# Substitutions in a minibinder against the LexA repressor

The target is the LexA repressor from Candidatus Dojkabacteria, possibly a single domain of it. The site is an exposed stretch of β-strands, with neighboring loops and short helices, where aromatic and aliphatic side chains lie among a few charged ones.

Target sequence: MSVTTSPVGFASPAEDVMERSLDLHELLVKHPAATFFVRVSGNQLAVKGIFTDDILIVDRSLKPTINSLIVAIIEGDFVLGYFNSFSKKDNLEVWGVVVSLIRENL

Starting minibinder, 74 residues: DEEEDEDYVRVEPEFSPEQYELMKKLAKDAGLEDEFLRILRAAAEAEGDEEGRRRARFYLMFFRDYLLAKKKKQ

Folding the sequences together gives this model.
């Protein structure tokens, strides 16, 4: 194991400061082994500001809270929604918690 | 009332050509190329099961992050 409390998102302090001062993966991904990228396919959440082709950074190590935006599995289908919106679903499987959103087509 | 409600939306795994090439290199270096190829086949194979392909594509994203974490520890 490397330094036990090394900050996530930082390169080796002495060697790479100038060359790796901006590493977007390390900046945005706090738990690399548990982090995934998914693309929104539809506009069902457009009124909440979430549009088709948005890219979401999902962290599978986090536990959802009532206000979390999550990816869940419902009958084998991967879907995005707010955790509290799924309260009526039986057999909900939370797959991961959304931590960031990237929109490419401004 | 529940079947028409739109409180959620489908998502698809995001997997760029550059990430594919990185995964191939990392899998080879880790001795996991056979496992990588099996997952790729499941993600791409046209058995007509779109849900199976989607799940395999999600597994590829998990596999990528596993490989990155494994390389960083070496």
């Amino acid at each position: 194991m490397s330094v036990t409390t090394s900050p996530v998102g930082f390169a080796s302090p002495a060697e790479d400061v100038m060359e790796r001062s901006l590493d977007l993966h390390e900046l945005l991904v706090k738990h690399p082994a548990a982090t995934f990228f998914v693309r929104v396919s539809g506009n069902q959440l457009a009124v909440k500001g979430i549009f088709t082709d948005d890219i979401l950074i999902v962290d599978r190590s986090l536990k959802p809270t009532i206000n979390s935006l999550i990816v869940a599995i419902i009958e084998g289908d991967f879907v995005l929604g707010y955790f509290n919106s799924f309260s009526k679903k039986d057999n909900l499987e939370v797959w991961g918690v959304v931590v960031s959103l990237i929109r490419e087509n401004l | 009332d529940e079947e028409e409600d739109e409180d959620y939306v489908r998502v698809e795994p995001e997997f760029s050509p550059e990430q594919y090439e990185l995964m191939k290199k990392l899998a080879k270096d880790a001795g996991l190329e056979d496992e990588f190829l099996r997952i790729l086949r499941a993600a791409a194979e046209a058995e007509g099961d779109e849900e199976g392909r989607r799940r395999a594509r999600f597994y590829l994203m998990f596999f990528r992050d596993y490989l990155l974490a494994k390389k960083k520890k070496q």

In the starting model, binder residues 9 to 14 run along the site and form backbone hydrogen bonds with target F37, R39 and S41 on one side and F78 and L80 on the other. The binder's third helix rests against target F36 and F78. All structures and effects on binding described here are computed predictions, not laboratory measurements. Each mutant is compared with the reference, meaning the best design so far.

## V11I

The predicted effect of V11I is negative. Binder V11 sits in the first strand, against target V38, R39 and F78, and shares a backbone hydrogen bond with F78. Isoleucine keeps the β-branched shape but adds a carbon, which may be more than this space accepts. The mutant cannot be placed reliably on the target, so crowding remains an inference.

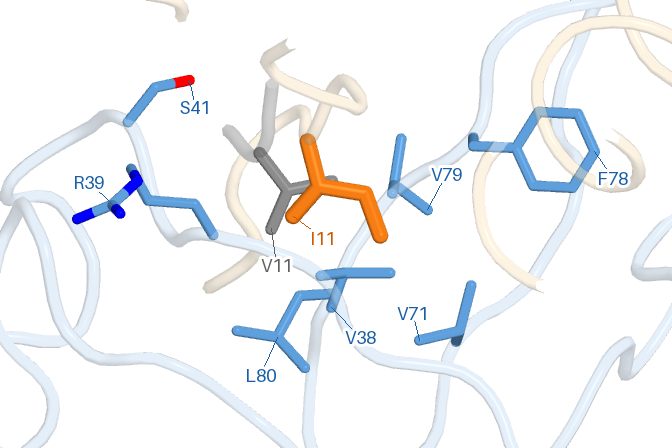
V11I near target V38, R39 and F78, with the old side chain in gray, the new one in orange and target residues in blue. In every panel, a dashed line is a polar contact in that particular model; the text goes by what most predictions agree on, which may be fewer bonds.

## D65Y

D65Y is predicted to be neutral, and the starting design remains the reference. Binder D65, in the third helix, only grazes target F36. A tyrosine could in principle stack against that ring, but the calculation gives no dependable pose in which to look for such a contact.

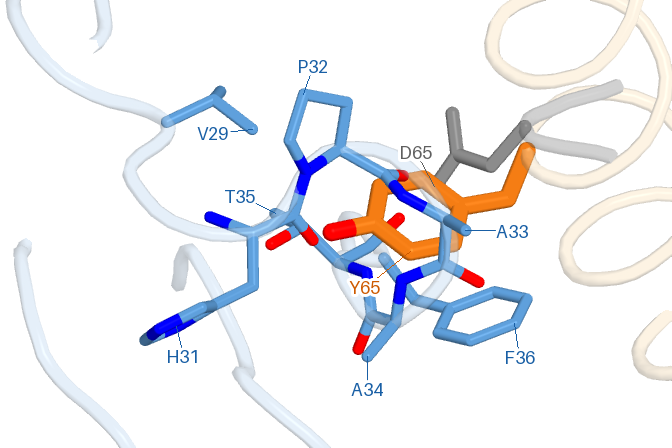
D65Y, overlaid on the earlier design's pose, near target P32, A33, T35 and F36.

## V11Q

The V11Q mutant is a poorer predicted binder. It puts a longer, polar side chain where valine lies against target V38 and F78. Its new contacts are uncertain, but together with V11I the result suggests that this position prefers a side chain that is both small and nonpolar.

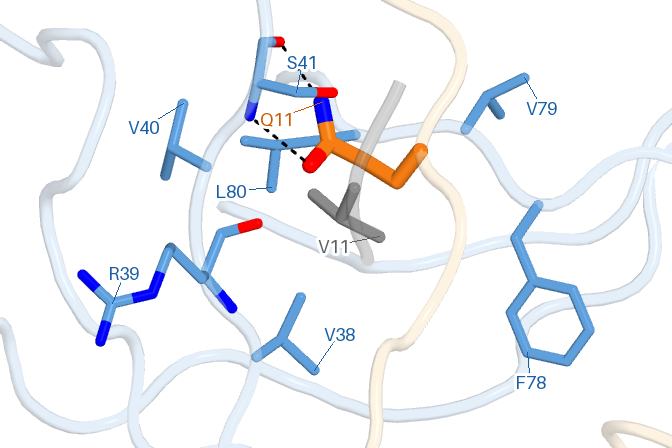
V11Q among target V38, R39, V40, F78 and L80.

## R10K

R10K leaves predicted binding about the same and is not kept. Binder R10 pairs its backbone with target S41 and forms a salt bridge with target D77. Lysine retains the positive charge and could plausibly do both, although the mutant's placement is too uncertain to confirm it.

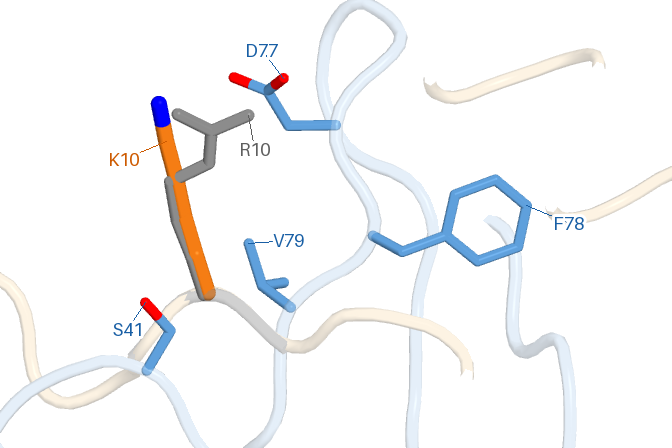
R10K beside target S41, D77, F78 and V79.

## V9Y

V9Y is disfavored by the calculation. Binder V9, in the loop just before the strand, nestles among target V40, G42, Q44, L45 and L80, with a backbone hydrogen bond to L80. No trustworthy pose emerges for the tyrosine, whose ring may be too large for this hollow.

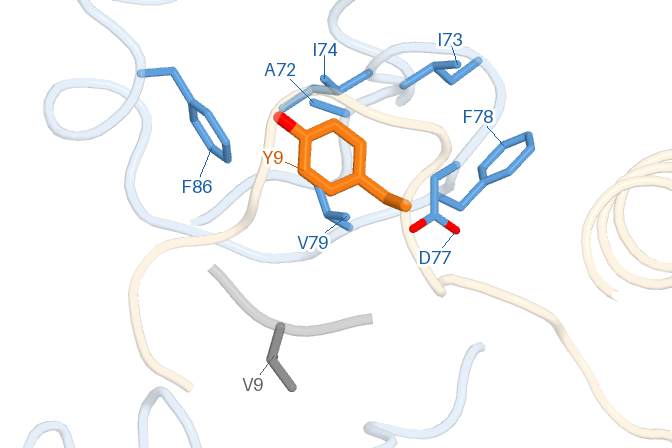
V9Y, overlaid on the earlier design's pose, with target I74, D77, F78, V79 and F86.

## E51P

The calculation is indifferent to E51P, so the reference is unchanged. Binder E51, in the third helix, lies close to the like charge of target D77. Proline removes that charge but can also strain a helix. The two effects might cancel, or both might be small, and there is no reliable mutant complex to decide between these readings.

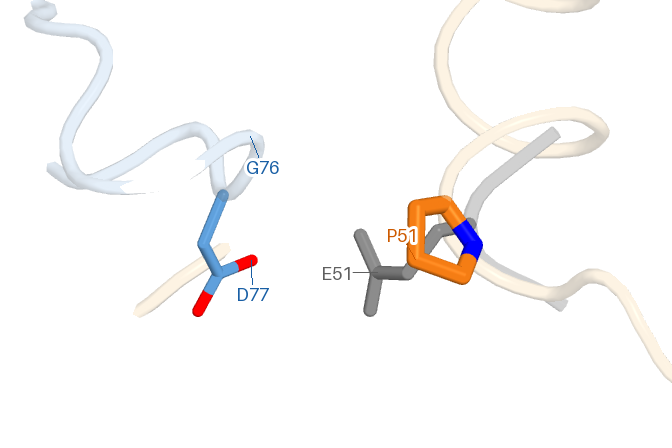
E51P, overlaid on the earlier design's pose, near target G76 and D77.

## P13W/E14K

P13W/E14K is predicted to diminish binding. Binder P13 only brushes target F37 and V38. Binder E14 does more: it contacts target F37, V38 and I55, bonds to the F37 backbone and forms a salt bridge with R39. Lysine would put a positive charge beside that arginine, while tryptophan adds considerable bulk to the strand. Either could be responsible, and the mutant's binding mode is unresolved.

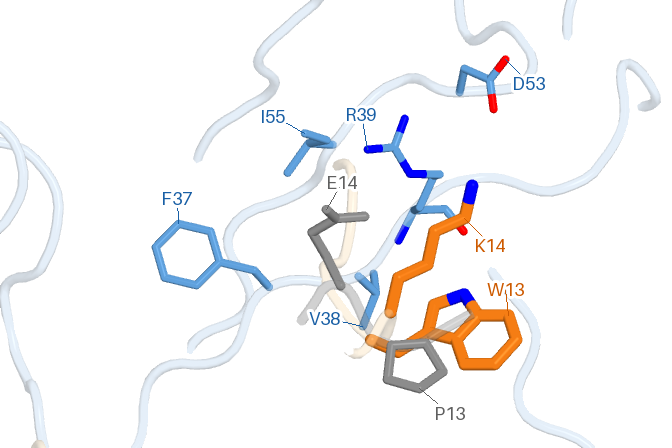
P13W/E14K, overlaid on the earlier design's pose, with target F37, V38, R39, D53 and I55.

## R64K/D65V

R64K/D65V is predicted to boost binding and becomes the new reference. Before the change, these third-helix residues hardly reach the target, with R64 skimming T35 and D65 skimming F36. Afterward, binder K64 donates a hydrogen bond to the backbone of target T35, and both K64 and V65 lean on target F36.

Elsewhere, binder V11 gains contact with target V79, and binder R54 loses its salt bridge to target D77. Better coverage of the F36 ring is a plausible source of the gain, but neither substitution can be credited alone.

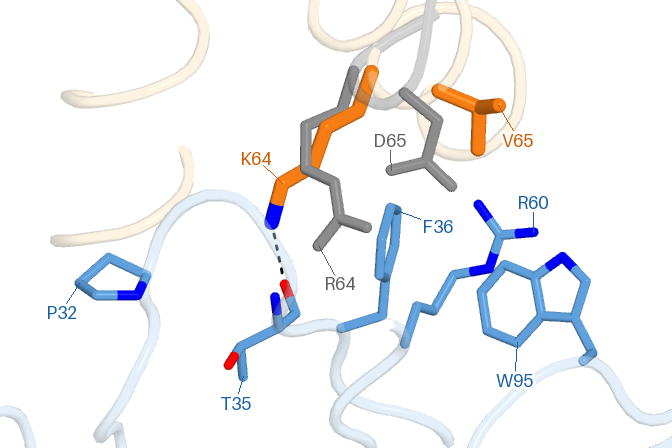
R64K/D65V, with the old binder overlaid on the new pose, near target P32, T35, F36, R60 and W95.

## Y8F

Y8F has no clear predicted effect and is not carried forward. In the starting model, binder Y8 reaches from its loop to target I74, V79, F86 and K89. Phenylalanine touches target S85, F86 and K89, and binder V11 loses its contact with target V79. The ring stays against F86 either way, which suggests that the hydroxyl matters little in this reference.

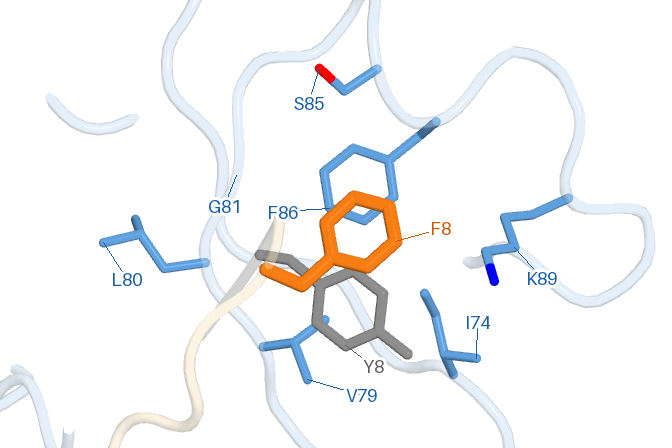
Y8F among target I74, V79, S85, F86 and K89.

## K64Q

K64Q is predicted to be neutral, so lysine stays. Glutamine gives up the hydrogen bond to the target T35 backbone but still lies against target F36. The salt bridge from binder R54 to target D77 returns, while binder V11 loses a contact with target V40. The T35 bond may be dispensable, or these other changes may offset its loss.

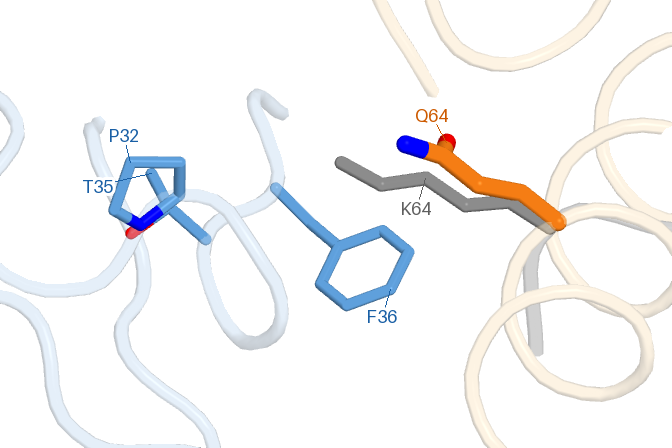
K64Q beside target P32, T35 and F36.

## V9P

The predicted effect of V9P is positive, and it joins R64K/D65V in the reference. Proline occupies the same hollow as valine, among target V40, G42, Q44, L45 and L80, and keeps the backbone bond to L80.

The contact changes occur at its neighbors. Binder E6 gains a backbone hydrogen bond to target Q44, binder Y8 gains a hydrogen bond to the target S85 backbone, and binder V11 trades target R39 and V79 for V71. Proline is compact, unlike the tyrosine tried here, and its ring may hold the loop in a shape suited to the site.

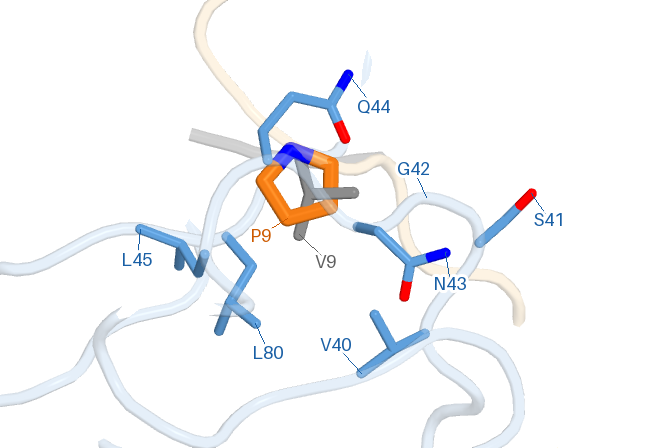
V9P among target V40, G42, Q44, L45 and L80.

## P13A

P13A is predicted to be deleterious. Proline and alanine both make only glancing contact with target F37 and V38, so the contacts do not explain the result. One possibility is that proline restrains the binder backbone between E12 and E14, which both hydrogen-bond to the target.

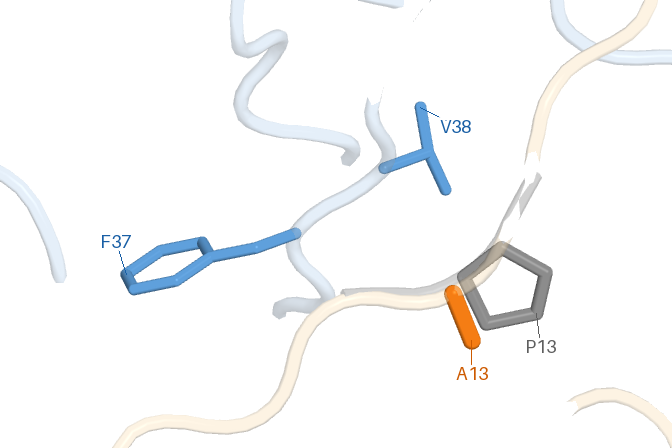
P13A, with the old binder overlaid on the new pose, beside target F37 and V38.

## E18H/V65E

E18H/V65E is neither favored nor disfavored by the calculation, and the reference stands. In the binder's first helix, H18 settles against target H25, which E18 scarcely reaches. In the third, E65 keeps valine's contact with target F36 and adds a salt bridge to target R60 and a hydrogen bond to target W95. The cost of removing water from polar groups may offset these added interactions, or the two substitutions may have opposing effects.

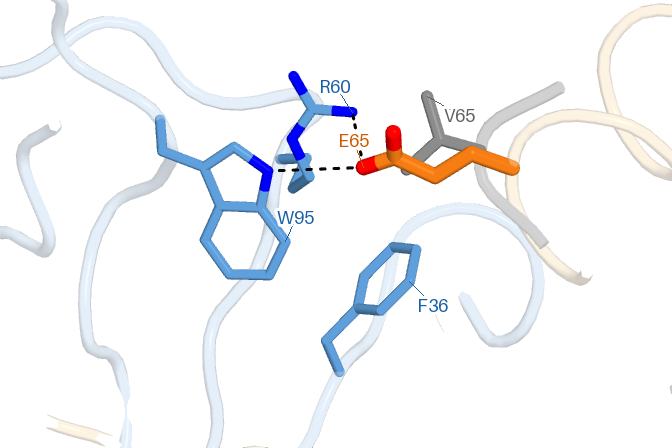
V65E with target F36, R60 and W95.

## L68V

The L68V mutant is a far better predicted binder and becomes the reference. Binder L68, in the third helix, contacts target A33 and F36. The shorter valine touches only A33, and binder K64 now reaches A33 as well. A smaller side chain may let the helix seat more comfortably, although such modest contact changes do not fully account for so large a gain.

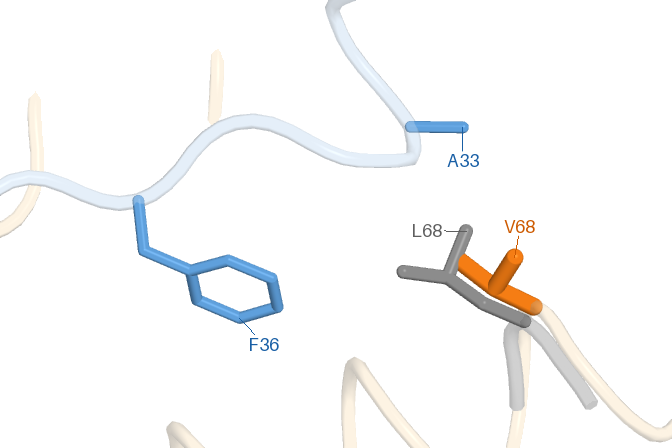
L68V beside target A33 and F36.

## D7N/K64L

D7N/K64L is predicted to diminish binding sharply. Binder loop position 7 stays at the fringe of target Q44 with either side chain. Binder K64, by contrast, hydrogen-bonds to the backbone of target P32 and T35 and lies against A33 and F36, whereas leucine holds no consistent contact.

The binder also shifts on the target. Its R10 loses close packing with target D77, its E18 leaves target H25, and its Q19 loses a hydrogen bond to the target T35 backbone, although binder R54 regains its salt bridge to D77. Since glutamine is tolerated at 64, loss of a polar tip there is a likely cause, but a contribution from D7N cannot be excluded.

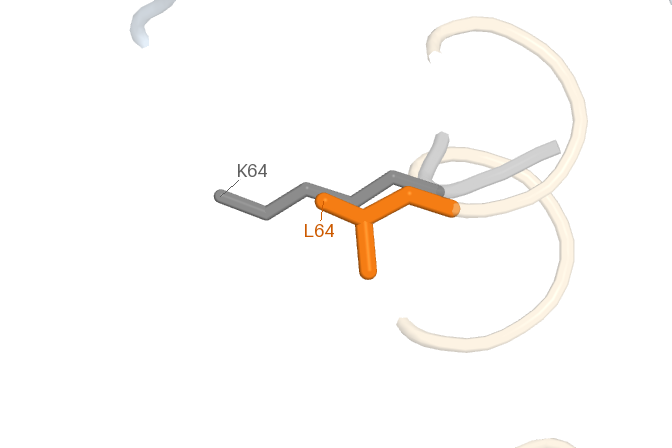
K64L, with the old binder overlaid on the new pose and no target residue close enough to be drawn.

## E6Q

E6Q is predicted to be neutral and is not retained. Both residues make the same backbone hydrogen bond from the binder's N-terminal loop to target Q44, which suggests that the side-chain charge contributes little.

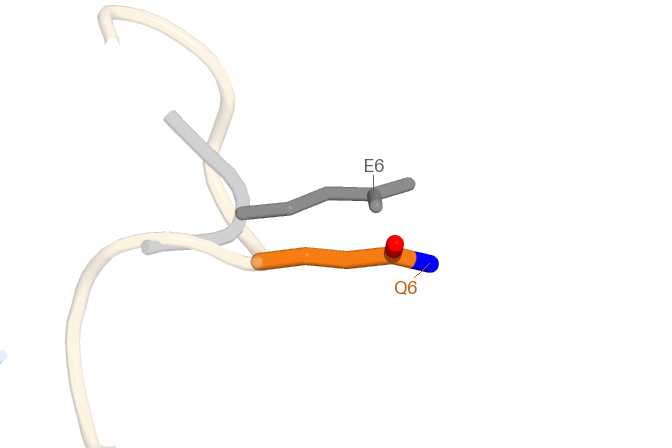
E6Q, with no target residue close enough to be drawn.

## V9P/R64K/D65V/L68V

The best design overall carries V9P/R64K/D65V/L68V. It is a far better predicted binder than the starting design, and its interface is modelled with confidence.

Final sequence: DEEEDEDYPRVEPEFSPEQYELMKKLAKDAGLEDEFLRILRAAAEAEGDEEGRRRARFYLMFFKVYLVAKKKKQ

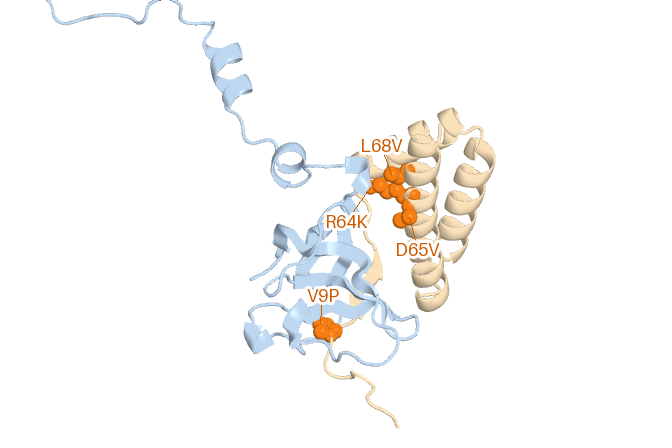
The whole final complex, with the target in pale blue, the binder in pale orange and the side chains of V9P/R64K/D65V/L68V as orange spheres.

## What this target wants from a binder

The predictions favor an extended binder segment, residues 9 to 14, whose backbone pairs with target F37, R39, S41, F78 and L80. Its inward-facing side chains are best kept compact and nonpolar, with proline at 9 and valine at 11. Proline is also preferred to alanine at 13. Around this core, an aromatic ring at binder position 8 meets target F86, a positive charge at 10 complements target D77, and a glutamate at 14 complements target R39.

The binder's third helix carries much of the remaining interface, with F58, M61 and F62 covering a patch formed by target F36, F78 and W95. Here the calculation favors a long side chain with a polar tip at 64, such as lysine or glutamine, and valine over leucine at 68, facing target A33. Position 65 appears more permissive, as valine and glutamate can both lie against target F36.

The predictions argue against larger or polar side chains at binder position 11 and a bulky aromatic at 9. They also disfavor added bulk at 13 combined with charge reversal at 14, and especially leucine at 64 combined with D7N. Extra contacts alone do not ensure better predicted binding on this surface, where side-chain size and backbone shape appear to matter at least as much.